# Tuning a minibinder against a Bacillaceae tRNA methyltransferase

Target, a Bacillaceae tRNA methyltransferase (possibly one domain of it): MKLIQNMVNYKVNIITGAELFKYARQFNVKISREDAEKIADYVRGKQLDIFDDEARSKALKDIAKITSPLTAKEINRVFVLLAK

Starting minibinder, 94 residues: SLSLPQYQALLQVAKKRAIRYARHQYKKDPNYKARRREFVSELNAEAAEAGVPPDPGDADDDGDDNASADERDLFLNILRFFIVLRQARRALAQ

The two are predicted to dock like this:
């Protein structure tokens, strides 16, 4: 799984708000376009490892602060799908 | 709610889409064949644990240049694969 995990982490590191909003709609993750832009700006360049529990939890806490706890819960639904 | 064979059929479709459209991710990589084989190997390992064995042609599937932007989106195809993989694993455990 290491190659696939690296590919996912790389995509998260460069994701645009438009891409994030598009993916959210396709997977029924209910976030606004404005929140998608804020999240994309937050994650870009951080080299976030979403497969590391501590890094993921910190990111979700920060996302809740910059958007809302409800938005962070919606984003976590995608993380849960990837974590197995 | 679907049956285990129905989730396994969906998983095979999702795997093949991810393999078919991986080309666009690795197109300019001088180690393209090696990286693609590793990607295919990882997908097949996960799918096999859920009861979907490797297809002999998986390593040779080189994709379709006429695919839409969404069909070629490797990240989207990986997400869809993991969603179906989780569903198939849950069905297998029951």
């Amino acid at each position: 799984m290491k190659l696939i995990q690296n590919m996912v982490n790389y995509k998260v590191n460069i994701i645009t708000g438009a891409e994030l909003f598009k993916y959210a709609r396709q997977f029924n993750v209910k976030i606004s376009r404005e929140d998608a832009e804020k999240i994309a700006d937050y994650v870009r360049g951080k080299q976030l490892d979403i497969f590391d529990d501590e890094a993921r939890s910190k990111a979700l806490k920060d996302i809740a602060k910059i958007t809302s706890p409800l938005t962070a819960k919606e984003i976590n639904r995608v993380f849960v799908l990837l974590a197995k | 709610s679907l049956s285990l064979p129905q989730y396994q059929a969906l998983l095979q479709v999702a795997k093949k889409r991810a393999i078919r459209y991986a080309r666009h991710q690795y197109k300019k990589d001088p180690n393209y064949k090696a990286r693609r084989r590793e990607f295919v190997s990882e997908l097949n390992a996960e799918a096999a644990e859920a009861g979907v064995p490797p297809d002999p042609g998986d390593a040779d599937d080189d994709g379709d240049d006429n695919a839409s932007a969404d069909e070629r989106d490797l990240f989207l195809n990986i997400l869809r694969f993991f969603i179906v993989l989780r569903q198939a694993r849950r069905a297998l455990a029951q």

The site is largely hydrophobic. Binder helix 2 lies against target M1, L3, I4 and M7, while helix 3 extends across target Y23, F27, L81 and L82. Acidic binder residues pair with target K22 and K84. All structures and outcomes here are computed, so each shift in binding is a prediction rather than a measurement.

Every round changes the incumbent, the best binder so far.

## Round 1

L to V at position 79 leaves computed binding about level. The smaller side chain, on helix 3, still rests against target F27 and L82, which appears sufficient. The starting design remains the incumbent.

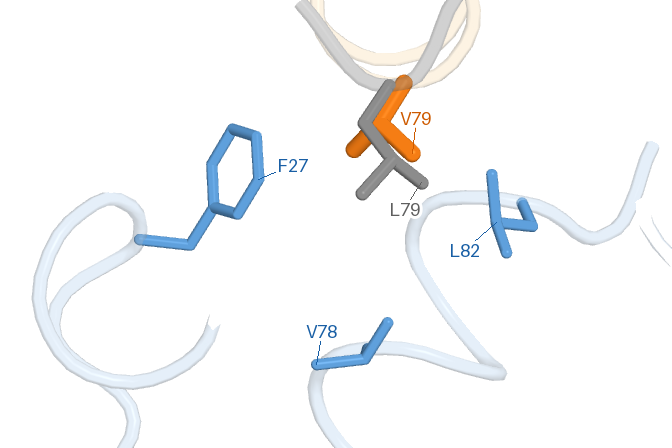
L to V at position 79, with the old side chain gray, the new one orange, and target F27, V78 and L82 blue. Each close-up shows one of several predicted models, with close polar atoms joined by dashes; the text follows the consensus of the predictions, so the two can differ.

## Round 2

Together, D to Q at position 73, R to I at position 80 and R to L at position 86 are expected to reduce affinity sharply. In the incumbent, D73 forms a salt bridge with target K22 and a hydrogen bond with target Y23. Binder R80 and R86 hydrogen-bond to target Q26 and the V80 backbone, respectively. Losing polar links may matter, but the variant cannot be placed reliably, and no single change can be blamed.

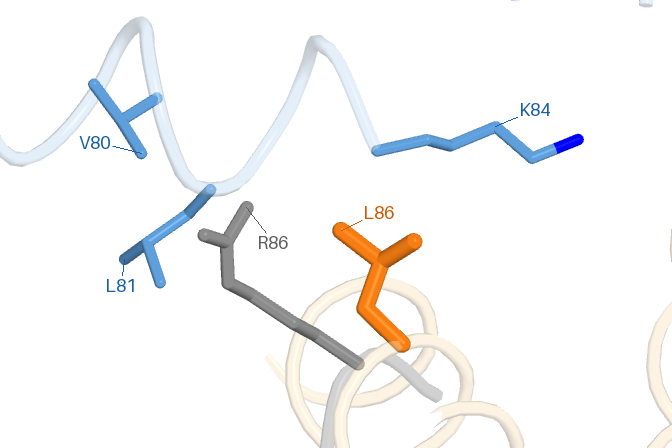
R to L at position 86, overlaid on the incumbent's pose near target V80, L81 and K84.

## Round 3

E to R at position 49 makes little difference to predicted affinity and is not kept. Neither side chain steadily touches the target from this helix 2 position, which probably explains why reversing the charge is tolerated.

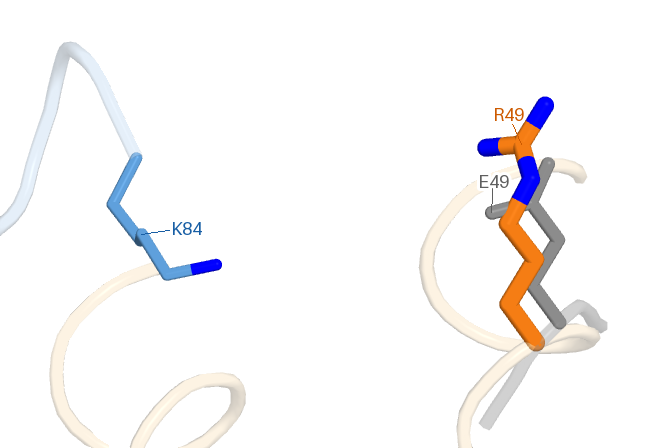
E to R at position 49, shown with target K84.

## Round 4

With E to Q at position 38, computed binding goes up, and the variant becomes the incumbent. This helix 2 residue leans on target L3 before and after, so the contacts alone do not explain the gain. A neutral amide may sit more comfortably beside leucine than a charged carboxylate does.

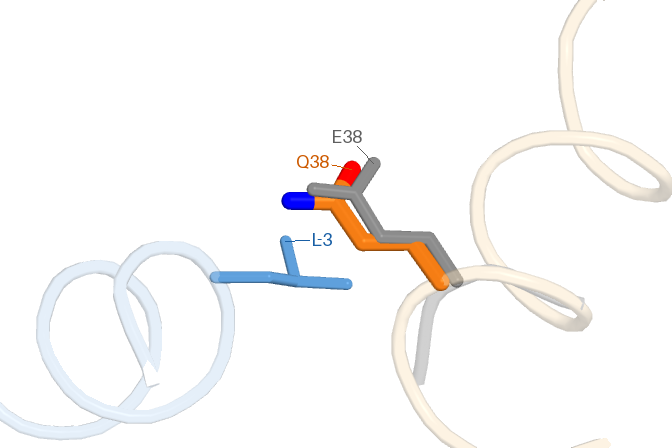
E to Q at position 38, beside target L3.

## Round 5

D to E at position 70 has no clear effect on predicted binding, so the incumbent stands. The longer loop residue gives up the salt bridge to target K22 and only grazes target Q26, suggesting that this bridge contributes little.

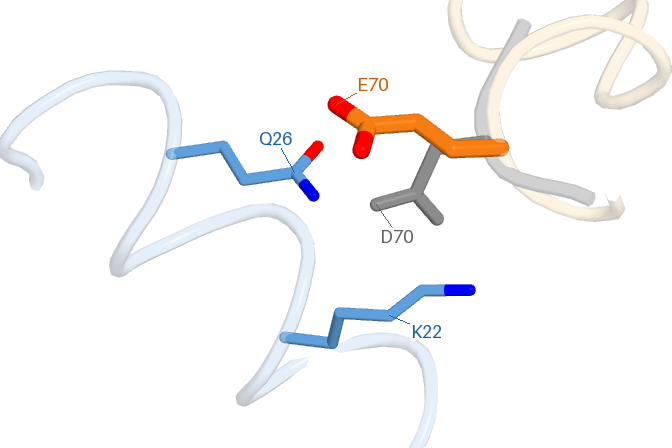
D to E at position 70, with target K22 and Q26.

## Round 6

L to Y at position 43, L to S at position 79 and R to L at position 86 send computed binding far down. The original residues contact target I4, the F27 and L82 patch, and V80 and L81, respectively. Tyrosine may crowd I4, and polar serine may fail where valine sufficed. These are guesses, since the changes come together and yield no dependable bound structure.

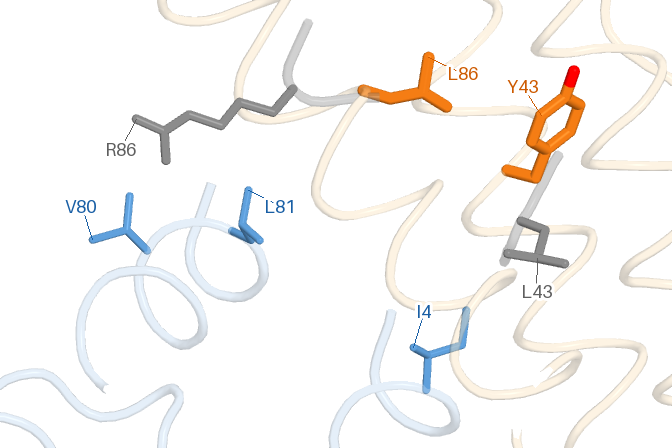
R to L at position 86 and L to Y at position 43, overlaid on the incumbent's pose near target I4, V80 and L81.

## Round 7

Combining Q to M at position 25, F to A at position 82 and R to K at position 89 is expected to reduce affinity greatly. Binder F82 covers target M1, I4 and L82, whereas alanine only brushes the last two. Binder M25 settles against target M7, and position 89 loses contact with target K84. The gap left by the ring is a plausible cause, though it is not tested alone.

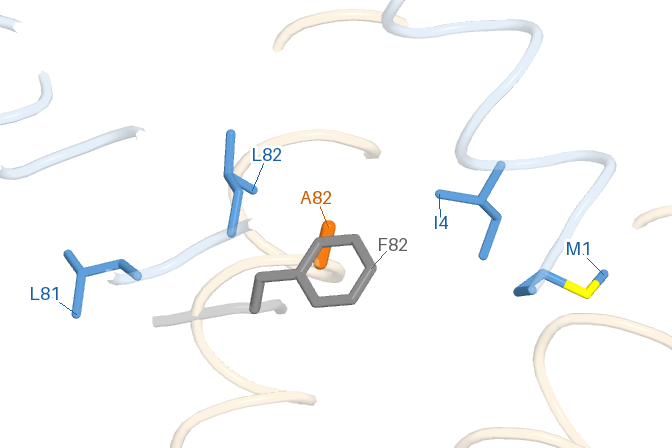
F to A at position 82, among target M1, I4, L81 and L82.

## Round 8

After E to D at position 46, predicted affinity holds steady and the incumbent stays. The shorter acid on helix 2 loses its salt bridge with target K84 and scarcely reaches target M1, so neither contact seems essential.

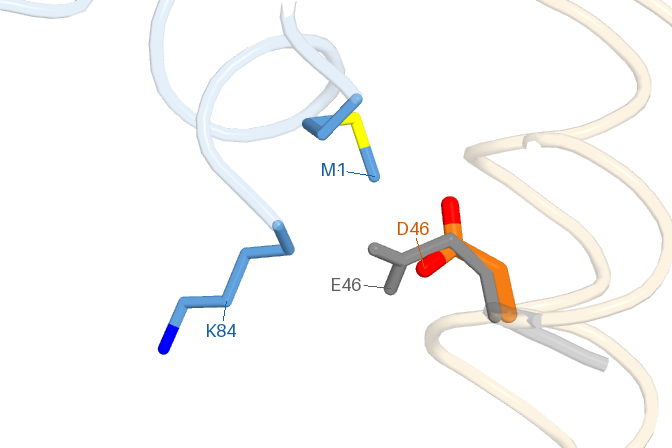
E to D at position 46, with target M1 and K84.

## Round 9

L to M at position 76 leaves computed binding much the same and is set aside. Both side chains nestle against target Y23, Q26 and F27, and flexible methionine apparently supplies similar nonpolar cover.

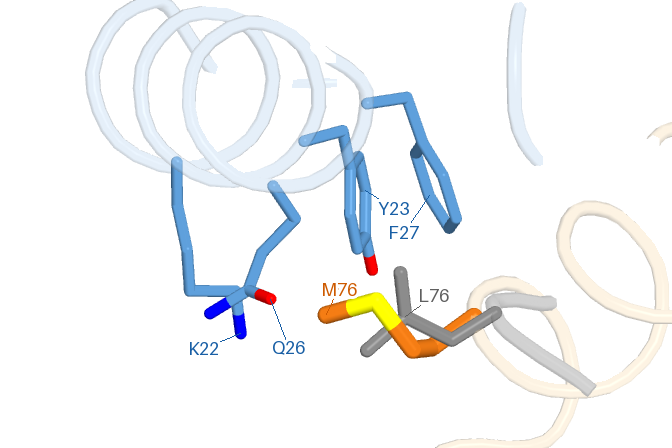
L to M at position 76, near target K22, Y23, Q26 and F27.

## Round 10

With E to M at position 42, computed binding goes down steeply. The glutamate, on helix 2, hydrogen-bonds to the backbone of target K2, L3 and I4. These residues begin a helix, where free amide groups welcome a negatively charged acceptor. Methionine still touches L3 and I4 but cannot cap the helix this way, the likely reason for the loss.

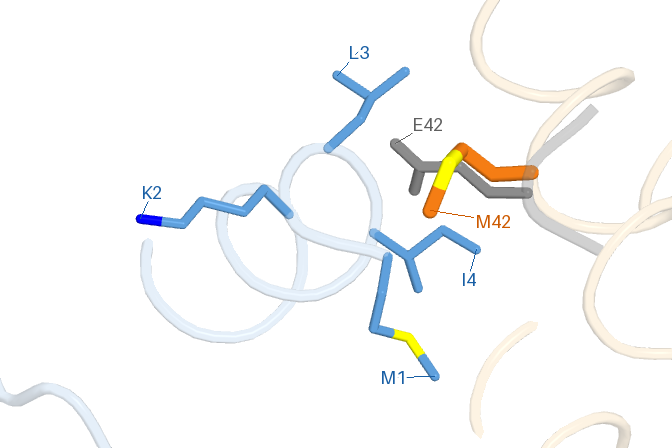
E to M at position 42, beside target M1, K2, L3 and I4.

## Round 11

I to F at position 78 is expected to reduce affinity substantially. Isoleucine on helix 3 only skims target I4, M7 and V8, while phenylalanine presses against them. However, binder Y26 loses target M7, binder F39 loses target I4, and binder E42 loses its hydrogen bond to the target K2 backbone. The ring seems to gain its contacts by displacing its neighbours.

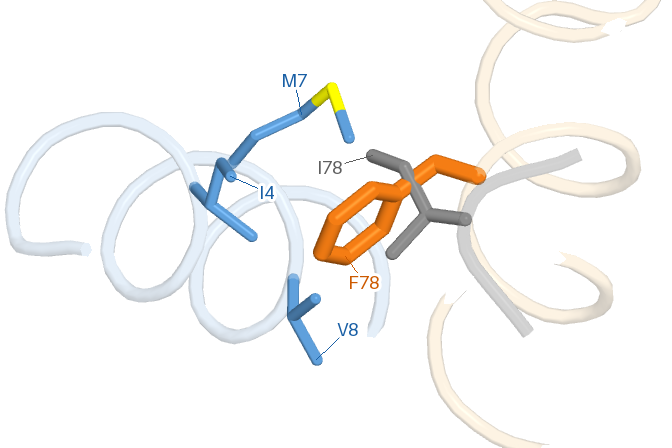
I to F at position 78, facing target I4, M7 and V8.

## Round 12

R to V at position 35, F to V at position 39 and E to V at position 42 bring a large fall in computed binding. Position 35 loses its faint contact with target L3, position 39 trades target I4 and M7 for L3, and position 42 stops hydrogen-bonding to the target backbone. Round 10 suggests that losing the cap could be enough, although valines may also destabilize helix 2.

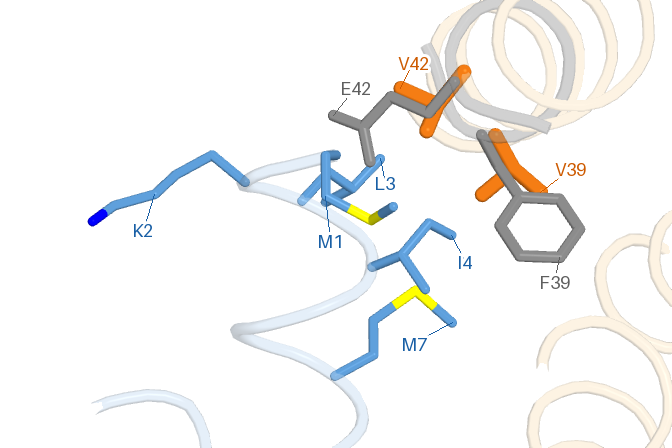
E to V at position 42 and F to V at position 39, with target M1, K2, L3, I4 and M7.

## Round 13

With Y to R at position 26, L to R at position 76 and R to Y at position 89, predicted affinity drops markedly. In the incumbent, Y26 meets target M7, L76 lies against target Y23, Q26 and F27, and R89 sits near target K84. Charged arginines may suit the two hydrophobic spots poorly, but the variant's placement is too uncertain to tell.

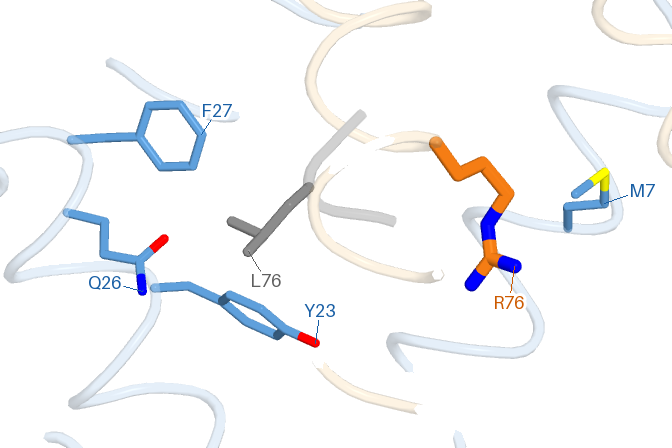
L to R at position 76, overlaid on the incumbent's pose with target M7, Y23, Q26 and F27.

## Round 14

I to A at position 83 is expected to enhance affinity, and it joins Q38 in the new incumbent. Alanine keeps contact with target L81 but lets go of F27, while binder R80 regains a hydrogen bond to target Q26. Less bulk may let helix 3 seat better. The hydrogen bond is an incomplete explanation, since it also appears in poorer variants.

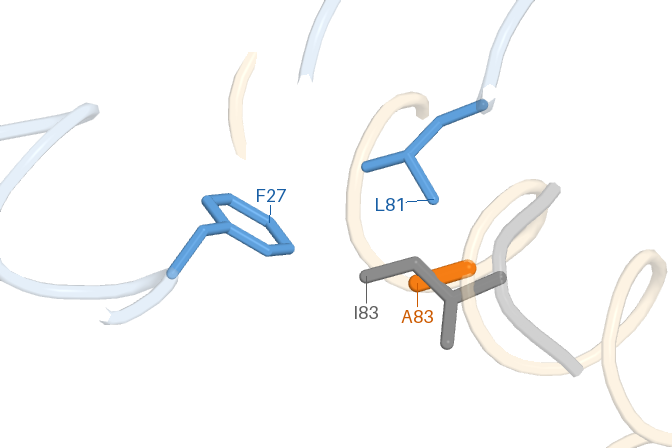
I to A at position 83, near target F27 and L81.

## Round 15

F to L at position 82 hardly moves computed binding and is not carried forward. Leucine keeps target M1 and exchanges target I4 and L82 for target F51. A sizeable nonpolar side chain seems to serve here even without a ring.

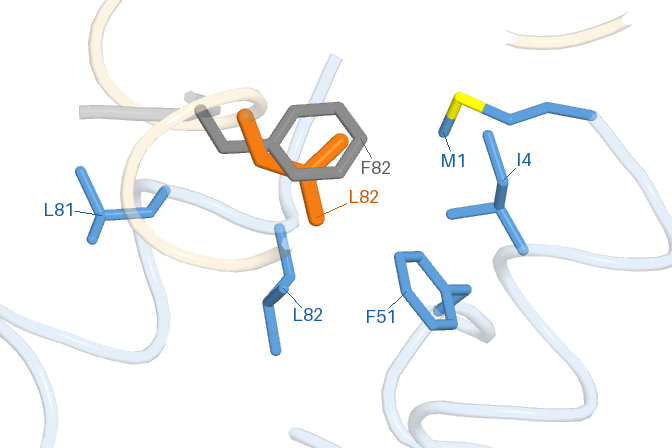
F to L at binder position 82, among target M1, I4, F51, L81 and L82.

## Round 16

With Y to A at position 21, R to L at position 35 and A to V at position 50, computed binding goes up strongly, and all three are kept. Where arginine only grazed target L3, leucine lies against both L3 and M7. Binder F39 also gains target L3, and binder I78 gains target M7, although the bridge from binder D70 to target K22 is lost.

Better hydrophobic coverage is a plausible reason, but leucine cannot take sole credit. Positions 21 and 50 make no lasting target contact, yet they could affect the binder's fold.

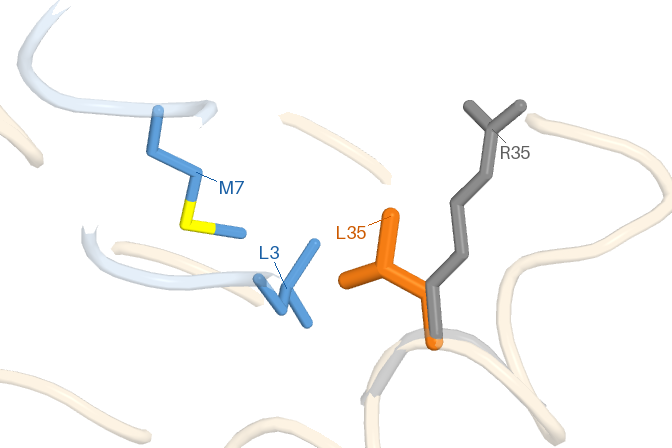
R to L at position 35, beside target L3 and M7.

## The resulting design

The best design overall comes from round 16: SLSLPQYQALLQVAKKRAIRAARHQYKKDPNYKALRRQFVSELNAEAAEVGVPPDPGDADDDGDDNASADERDLFLNILRFFAVLRQARRALAQ

It carries A21, L35, Q38, V50 and A83, and its predicted binding is far better than that of the starting design.

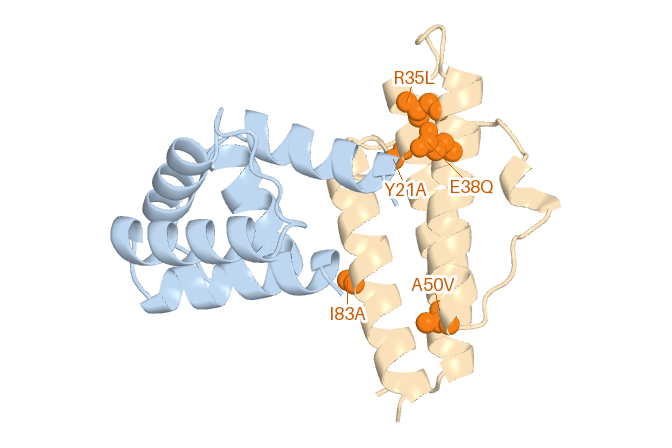
The whole final complex, with the target pale blue, the binder pale orange and side chains that differ from the start as orange spheres.

## What this target wants

On binder helix 2, the predictions favor glutamate at position 42 to cap the target's first helix. Around it, they favor hydrophobic residues at positions 35, 39 and 43 over target L3, I4 and M7, although these are tested only in combinations. Neutral glutamine is preferred to glutamate at position 38.

On helix 3, they favor nonpolar side chains of fitting size: leucine or methionine at position 76, leucine or valine at 79, phenylalanine or leucine at 82, and small alanine at 83. Binder L74 and F75 add packing, and binder D73 and R80 supply polar links, but none is varied alone. The salt bridges from positions 46 and 70 appear dispensable.

The clearest things to avoid are a nonpolar residue at position 42 and a bulky ring at 78. With less certainty, the predictions also disfavor arginine or serine in the hydrophobic contacts and a very small residue at position 82.